Substitutions in a nanobody modelled against an NTF2 family protein

The target is a nuclear transport factor 2 (NTF2) family protein from Actinomycetota, possibly one domain of a longer chain.

Target sequence: MAEPEIERLLARYCQRCDDGDWEAFAELFAVDARFVVMGRTSEGRAAIRAFLEGSMPPERRGKHLIAQSDVEVDASGDTAFAVTDFTFVAKVDGGYAITSAGRYHDDLRRDAGGEWRFARREIRFL

The site combines a helical region, strand residues and neighboring loops. The binder is a nanobody (VHH), numbered sequentially rather than by an antibody scheme.

Starting nanobody: QVQLQESGGGLVQAGGSLRLSCAASGSISNIDGAGWYRQAPGKQREFVAISIGKSTDSAGSVKGRFTISRDNAKNTVYLQMNSLEPEDTAVYYCNVKYLAREYWGQGTQVTVSA

Modelled complex:
Amino acid sequence: MAEPEIERLLARYCQRCDDGDWEAFAELFAVDARFVVMGRTSEGRAAIRAFLEGSMPPERRGKHLIAQSDVEVDASGDTAFAVTDFTFVAKVDGGYAITSAGRYHDDLRRDAGGEWRFARREIRFL
Amino acid sequence: QVQLQESGGGLVQAGGSLRLSCAASGSISNIDGAGWYRQAPGKQREFVAISIGKSTDSAGSVKGRFTISRDNAKNTVYLQMNSLEPEDTAVYYCNVKYLAREYWGQGTQVTVSA
């Protein structure tokens, strides 16, 4: 049953990023994964962690909220594609606001140990 | 409303430097991201540099030569362009994301002569 495990992976990205748990966050990605945002690509787990950690200093942290993902698991059962709408809520003067929104386009891969990981995540902002 | 105006382009000899500026007509504090893109005649627009939070990076073709930076007090995004090559000739556009909205400048021409 791949979809519940995939949904857990997608949720963990949000939670670990929001918490600044960068070691556990990096483990969500395959060693050779790619992360694409605003035309820039990070290649490899270490580069992805470094970029996301730098992009989310403590004063910018908030909450990534995701809608239900549209998940398609390949016939092999070892790869999948997911499309997920997201919003990012952060503290602003006088309360909280949506400061970012968009769509994740994900290629997912099950490793030899049975763990689902991001092979590629692309962020397309609203 | 945020409006962006690029400046600092022009004609420069190969090996030279330019600093592009992108002035915003409003506050750009707490921006989600800023970037520079370029388009040469007959080609698709391509990524040049990005700044999100404390992270910055440049495209592989300009890495080490071009650096993006920001000055929030002046509401301005910069692109420092060093060791320019004729292949860098293009119209350069700045892009800013602010409060879940995306803004683009009108572009500034950079021409690098041999």

Initially, nanobody CDR2 lies against target V37, M38, R40 and the F51 to P57 stretch. CDR1 reaches target R60, CDR3 meets target T99, S100 and F125, and framework Y37 and F47 contact target M38 to R40. All structures and binding changes here are computed, not measured. Substitutions are always in the nanobody, and each trial is compared with the baseline, the best design so far.

Trial 1. K54R+E102Q. In CDR2, K54 shares a backbone hydrogen bond with target G54 and packs against target P57, while E102 in CDR3 has no steady contact. The pair is strongly favored by the calculation and becomes the baseline. R54 keeps both contacts and adds a salt bridge to target E59. Q102 hydrogen-bonds to the backbone of target L126, and the backbone of nanobody D32 now bonds to target R60. Arginine's reach and glutamine's ability to donate a hydrogen bond may both help, but their shares cannot be separated.

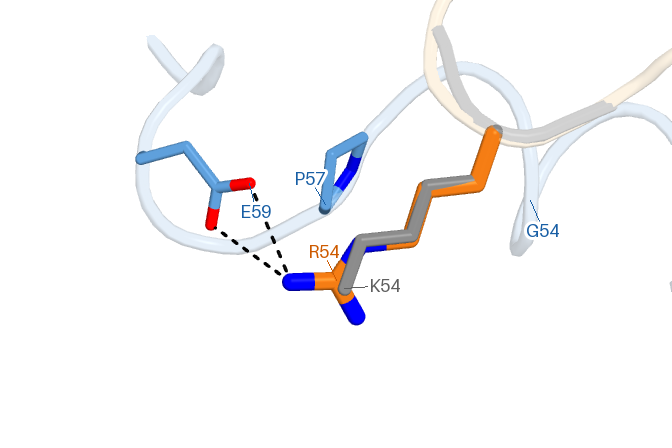
K54R near target G54, P57 and E59, with the old side chain gray, the new one orange and target residues blue. Here and below, any dashes link polar atoms that lie close in one sampled model; the text follows the consensus of the predictions, so the two can differ.

Trial 2. D57S+A100E. D57 in CDR2 forms a salt bridge with target R40. A100 in CDR3 packs against target I98 and S100 and pairs its backbone with that of target T99. The variant is predicted to bind far more weakly, and no reliable pose emerges. Serine cannot supply the salt bridge, and glutamate brings bulk and charge against a strand, so either could be responsible.

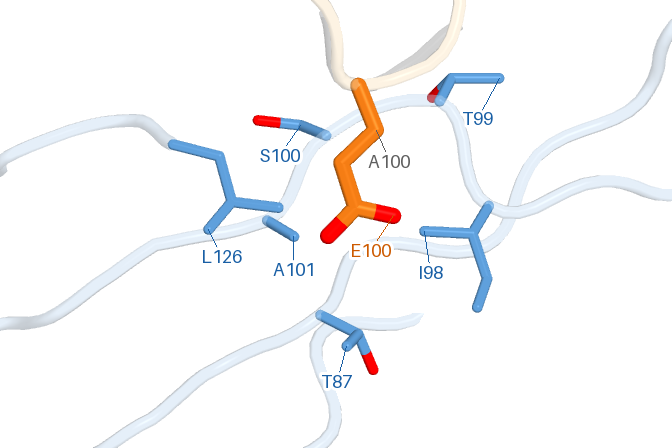
A100E laid onto the earlier design's pose, near target I98, T99, S100 and A101.

Trial 3. K97F. The CDR3 lysine lies against target M38 and F125. By the score, the substitution is greatly inferior. F97 keeps target F125 and touches target S100, but leaves M38. In these surroundings, the rigid ring may be unable to cover the methionine as the flexible lysine does.

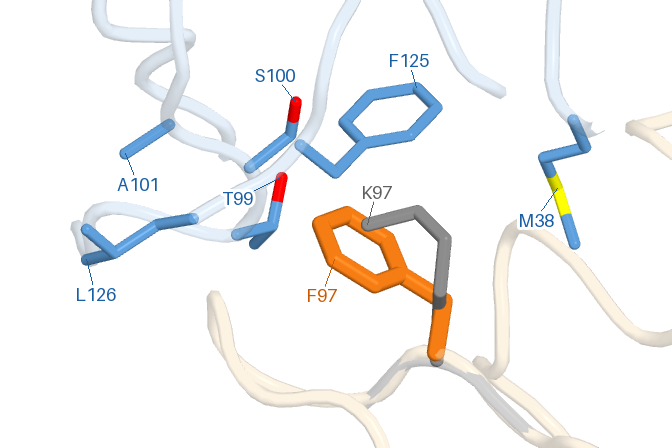
K97F among target M38, S100 and F125.

Trial 4. T56E. This CDR2 threonine makes no lasting contact with the target. The calculation is essentially indifferent, and the baseline stays. E56 also finds no partner, which suggests that it faces solvent. Nanobody Q102 gains a hydrogen bond to the backbone of target F125, without evident benefit.

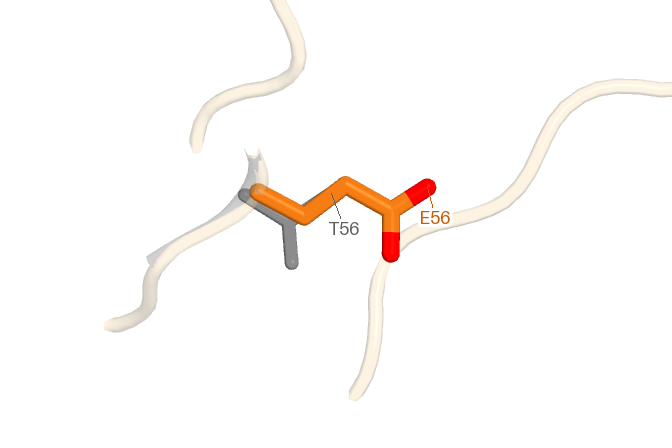
T56E, with no target residue close enough to be drawn.

Trial 5. S55D. Nanobody S55, in CDR2, rests against target F51, G54 and S55 and hydrogen-bonds to the backbones of target F51 and S55. Predicted binding is much weaker, with no dependable pose. A carboxylate is probably costly beside an aromatic ring and backbone carbonyls, where it would shed water without finding a good partner.

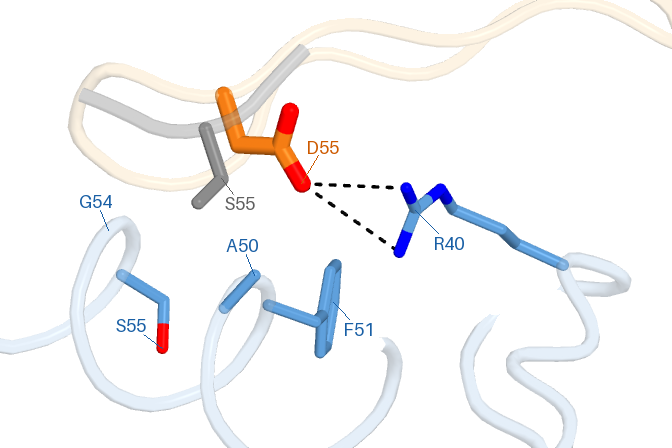
S55D beside target F51, G54 and S55.

Trial 6. A34Y. A34 in CDR1 only grazes target M38. The calculation disfavors the substitution. Y34 makes no steady target contact, nanobody Y37 gains packing against target M38, and nanobody I52 loses target F51. The large ring may displace its neighbors without adding any interface itself.

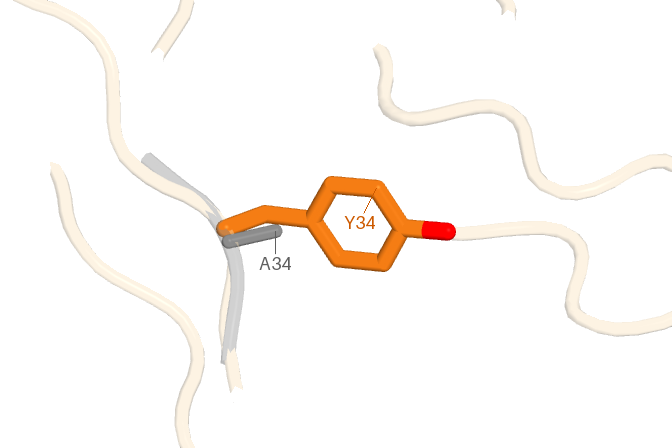
A34Y, with no target residue near enough to appear.

Trial 7. K97I+Q102I. In CDR3, K97 contacts target M38 and F125, and Q102 bonds to the backbone of target L126. This pair is inferior by the score. I97 retains both contacts, I102 trades the hydrogen bond for packing against target F125, and nanobody A100 loses target I98. The added nonpolar contact may not repay these losses, though neither substitution is tested alone.

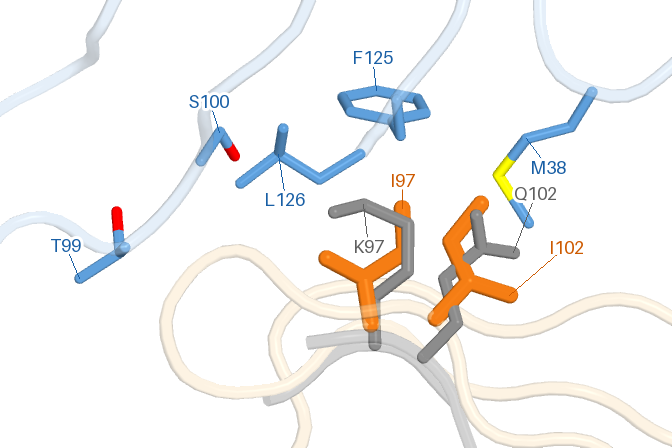
K97I+Q102I near target M38, F125 and L126.

Trial 8. R54T+A100L. R54 contacts target G54, P57 and E59, while A100 sits against target I98 to S100. The variant is strongly disfavored by the calculation. T54 hydrogen-bonds to target G54 but loses P57 and the salt bridge. L100 adds target A101 but loses the backbone bond to T99. Nanobody K97 leaves target M38 and bonds to target S100, and nanobody S55 no longer packs against target S55. Plausibly, threonine is too short and leucine too bulky for these places.

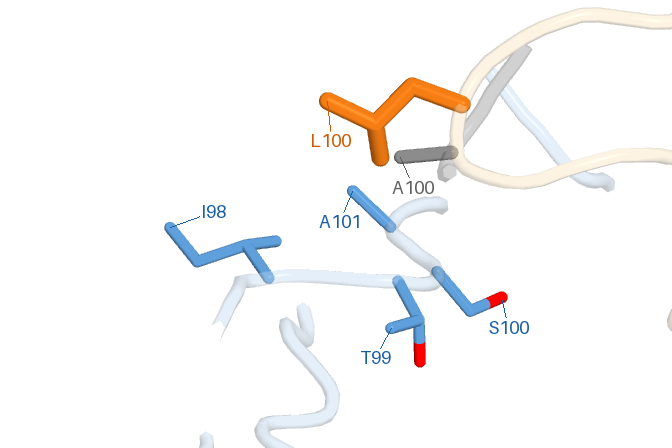
A100L against target I98, T99, S100 and A101.

Trial 9. D32E+S55D. The backbone of D32 in CDR1 bonds to target R60, and nanobody S55 bonds to the target helix. The combination is predicted to bind far more weakly and yields no trustworthy pose. S55D alone does the same in trial 5, so little can be learned about D32E.

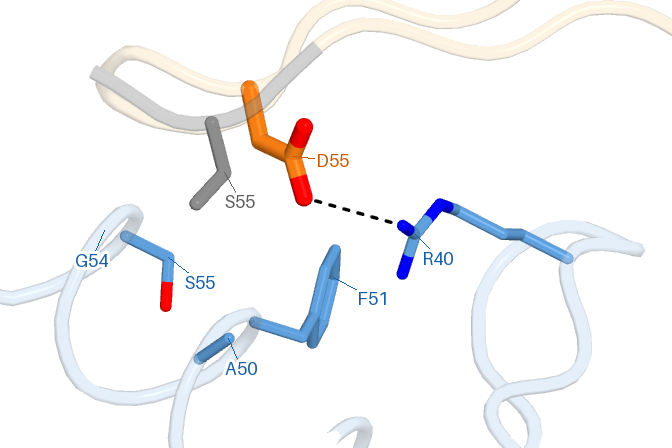
S55D near target R40, F51, G54 and S55.

Trial 10. I50L+R54G. I50 in CDR2 packs against target V37, M38 and R40, and R54 reaches target P57 and E59. The score rates the pair far inferior. L50 touches target R40 and F51 but loses V37 and M38, while the new glycine keeps only the backbone bond to target G54. Nanobody Y37 gains packing on target M38, and A100 loses target I98. As in trial 8, removing the arginine is a likely cost, though it is not isolated.

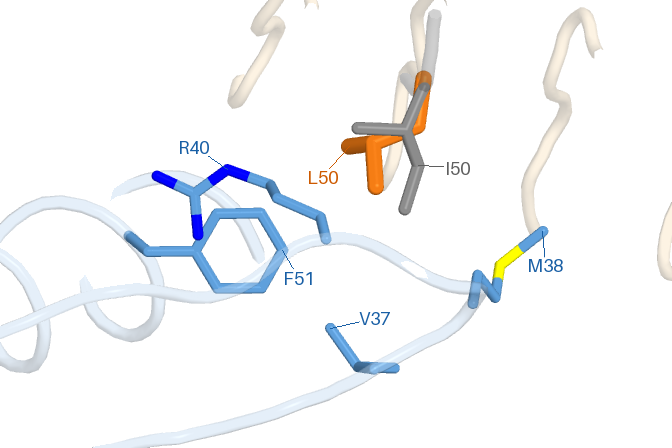
I50L among target V37, M38, R40 and F51.

Trial 11. G53E. This CDR2 glycine lightly brushes target G54, S55, P57 and R60. The calculation heavily disfavors glutamate and cannot place the nanobody with confidence. Although target R60 offers an opposite charge, there may be no room for a side chain, or the loop may need glycine's backbone freedom.

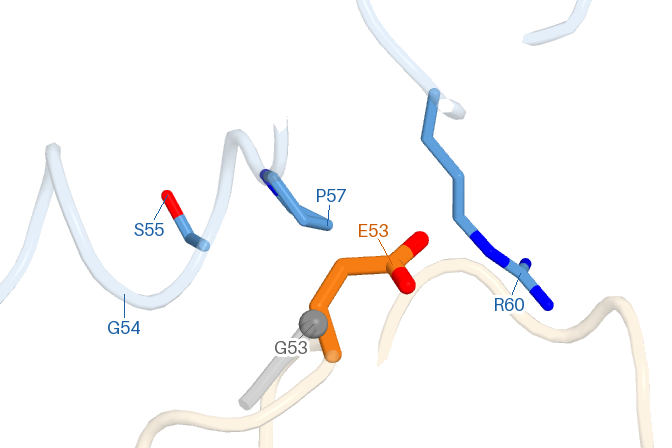
G53E near target G54, S55, P57 and R60.

Trial 12. I52H+S55H. I52 in CDR2 packs against target M38, F51 and S55, and nanobody S55 lies against the same helix. Much weaker binding is predicted, and the pose is uncertain. Two polar rings may crowd a surface that suits more compact side chains.

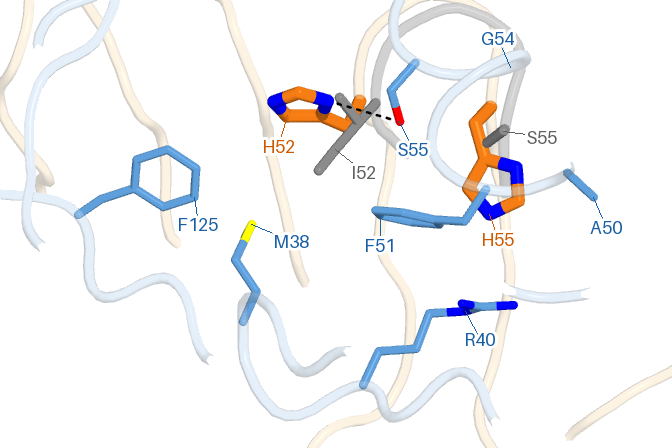
I52H+S55H near target M38, F51, G54 and S55.

Trial 13. I52V+D57N. I52 covers target M38 and F51, and D57 pairs with target R40. Though conservative, the pair is far inferior by the score and gives no reliable pose. Valine removes a carbon from the packing, and asparagine removes the charge. The resemblance to trial 2 suggests that the salt bridge matters, but both trials include a second substitution.

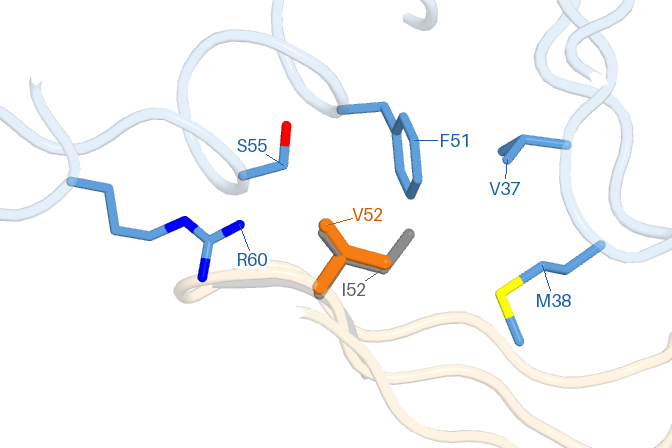
I52V among target V37, M38, F51 and S55.

Trial 14. S55G. The nanobody serine provides both packing and hydrogen bonds around target F51. Its removal is strongly disfavored by the calculation. G55 makes only a backbone bond to target G54. Nanobody I52 loses target F51, and K97 again exchanges target M38 for a bond to target S100. A side chain here seems to help seat CDR2 on the helix.

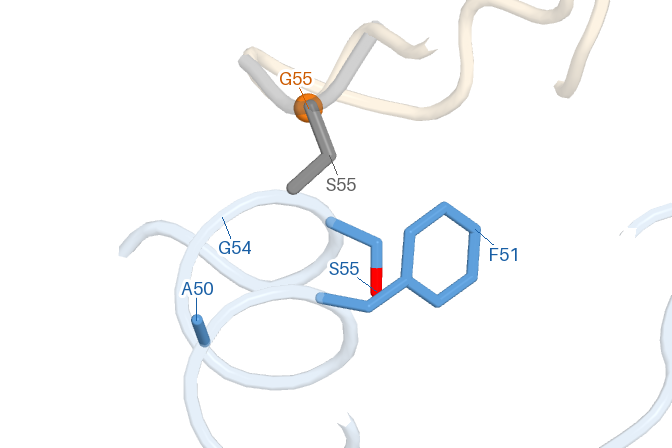
S55G beside target F51, G54 and S55.

Trial 15. D32G+G53V. D32 bonds through its backbone to target R60, and G53 lies close to target G54, S55, P57 and R60. Predicted binding is far weaker, and no pose is well defined. Valine may crowd position 53, in line with trial 11, although a loosened CDR1 could contribute.

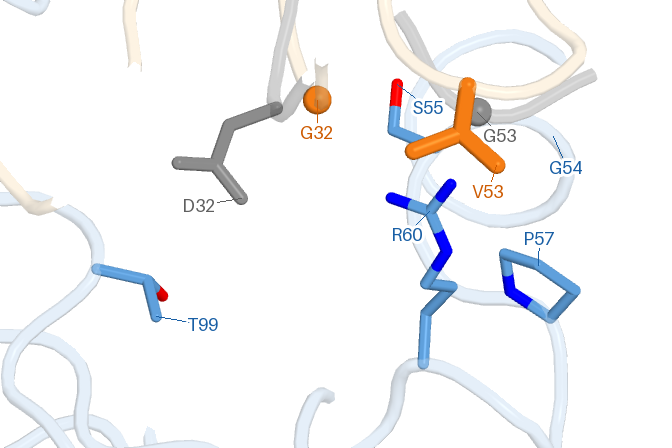
D32G+G53V near target G54, S55, P57 and R60.

Trial 16. G33M+K97F. G33 in CDR1 has no steady contact, and K97 lies against target M38 and F125. The pair is predicted to bind more tightly and becomes the baseline. M33 packs against target F125, and F97 touches both M38 and F125, while nanobody D32 loses its backbone bond to target R60. Since K97F alone is strongly disfavored in trial 3, methionine appears to complete a hydrophobic cluster that accommodates the ring. G33M is not tested alone.

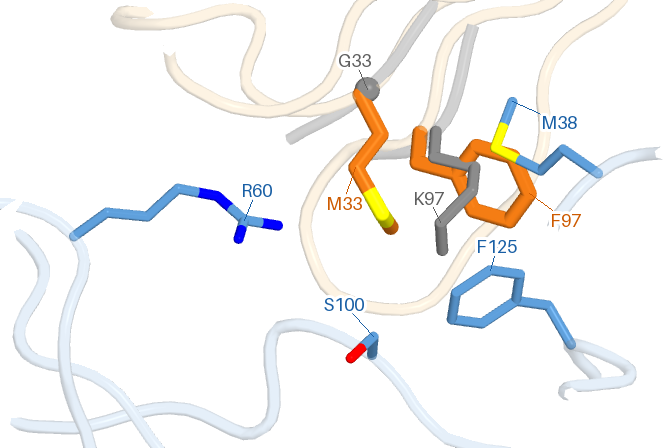
G33M+K97F near target M38, R60 and F125.

Trial 17. S55V. Nanobody S55 packs against the target helix and hydrogen-bonds to its backbone. Valine is superior by the score and is carried forward. V55 packs against target F51 and G54 without those bonds. Nanobody M33 gains target M38, I52 gains target R60 but loses V37, and I50 loses target R40 and F51. Taken with the aspartate, histidine and glycine variants on the earlier baseline, this suggests that a compact, uncharged side chain matters more here than hydrogen bonding.

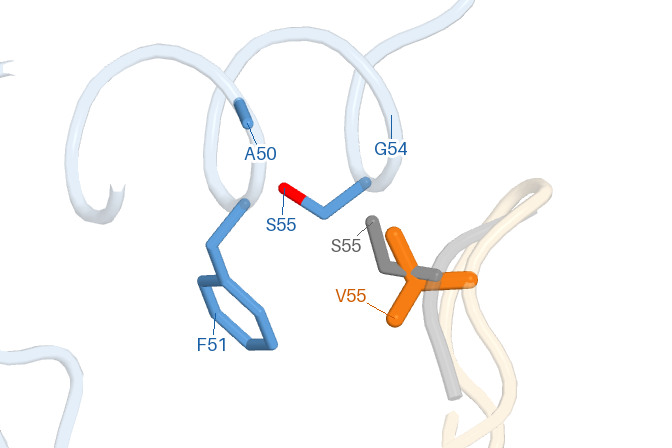
S55V against target F51, G54 and S55.

The best design overall is G33M+K54R+S55V+K97F+E102Q. It has a confidently modelled interface and is predicted to bind far more tightly than the starting nanobody.

Final nanobody: QVQLQESGGGLVQAGGSLRLSCAASGSISNIDMAGWYRQAPGKQREFVAISIGRVTDSAGSVKGRFTISRDNAKNTVYLQMNSLEPEDTAVYYCNVFYLARQYWGQGTQVTVSA

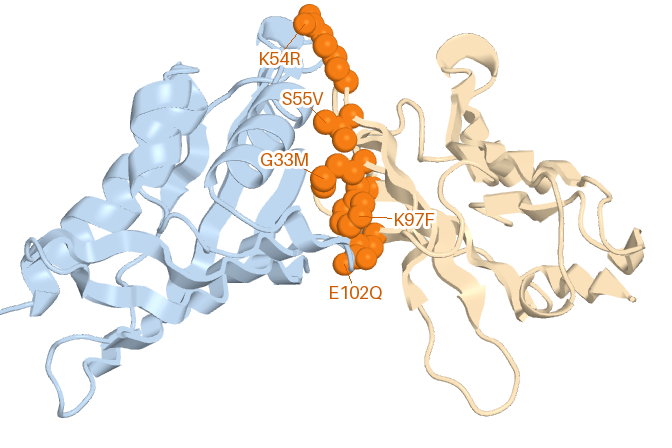
The whole final complex, with the target pale blue, the nanobody pale orange and the side chains that differ from the start as orange spheres.

The predictions favor a nonpolar center bordered by complementary charges. Target M38 and F125 are best covered by nanobody M33 and F97 together, with Y37 and I50 also on M38 and F47 on target G39 and R40. The helix around target F51 suits nanobody I52, glycine at 53 and a small neutral side chain at 55, preferably valine. Around this center, the favored design pairs nanobody R54 with target E59, D57 with target R40, and D32 with target R60. Backbone bonds from nanobody position 54 to target G54 and from A100 to target T99, along with the bond from Q102 to target L126, complete the interface. Most of these preferences are inferred from paired substitutions or from contacts alone.

The calculation argues most directly against aspartate or glycine at nanobody position 55, glutamate at 53, tyrosine at 34, and F97 without M33. Less directly, it disfavors enlarging A100, replacing I50 or I52, and removing the charge at 54 or 57. Position 56 tolerates glutamate but gains nothing from it.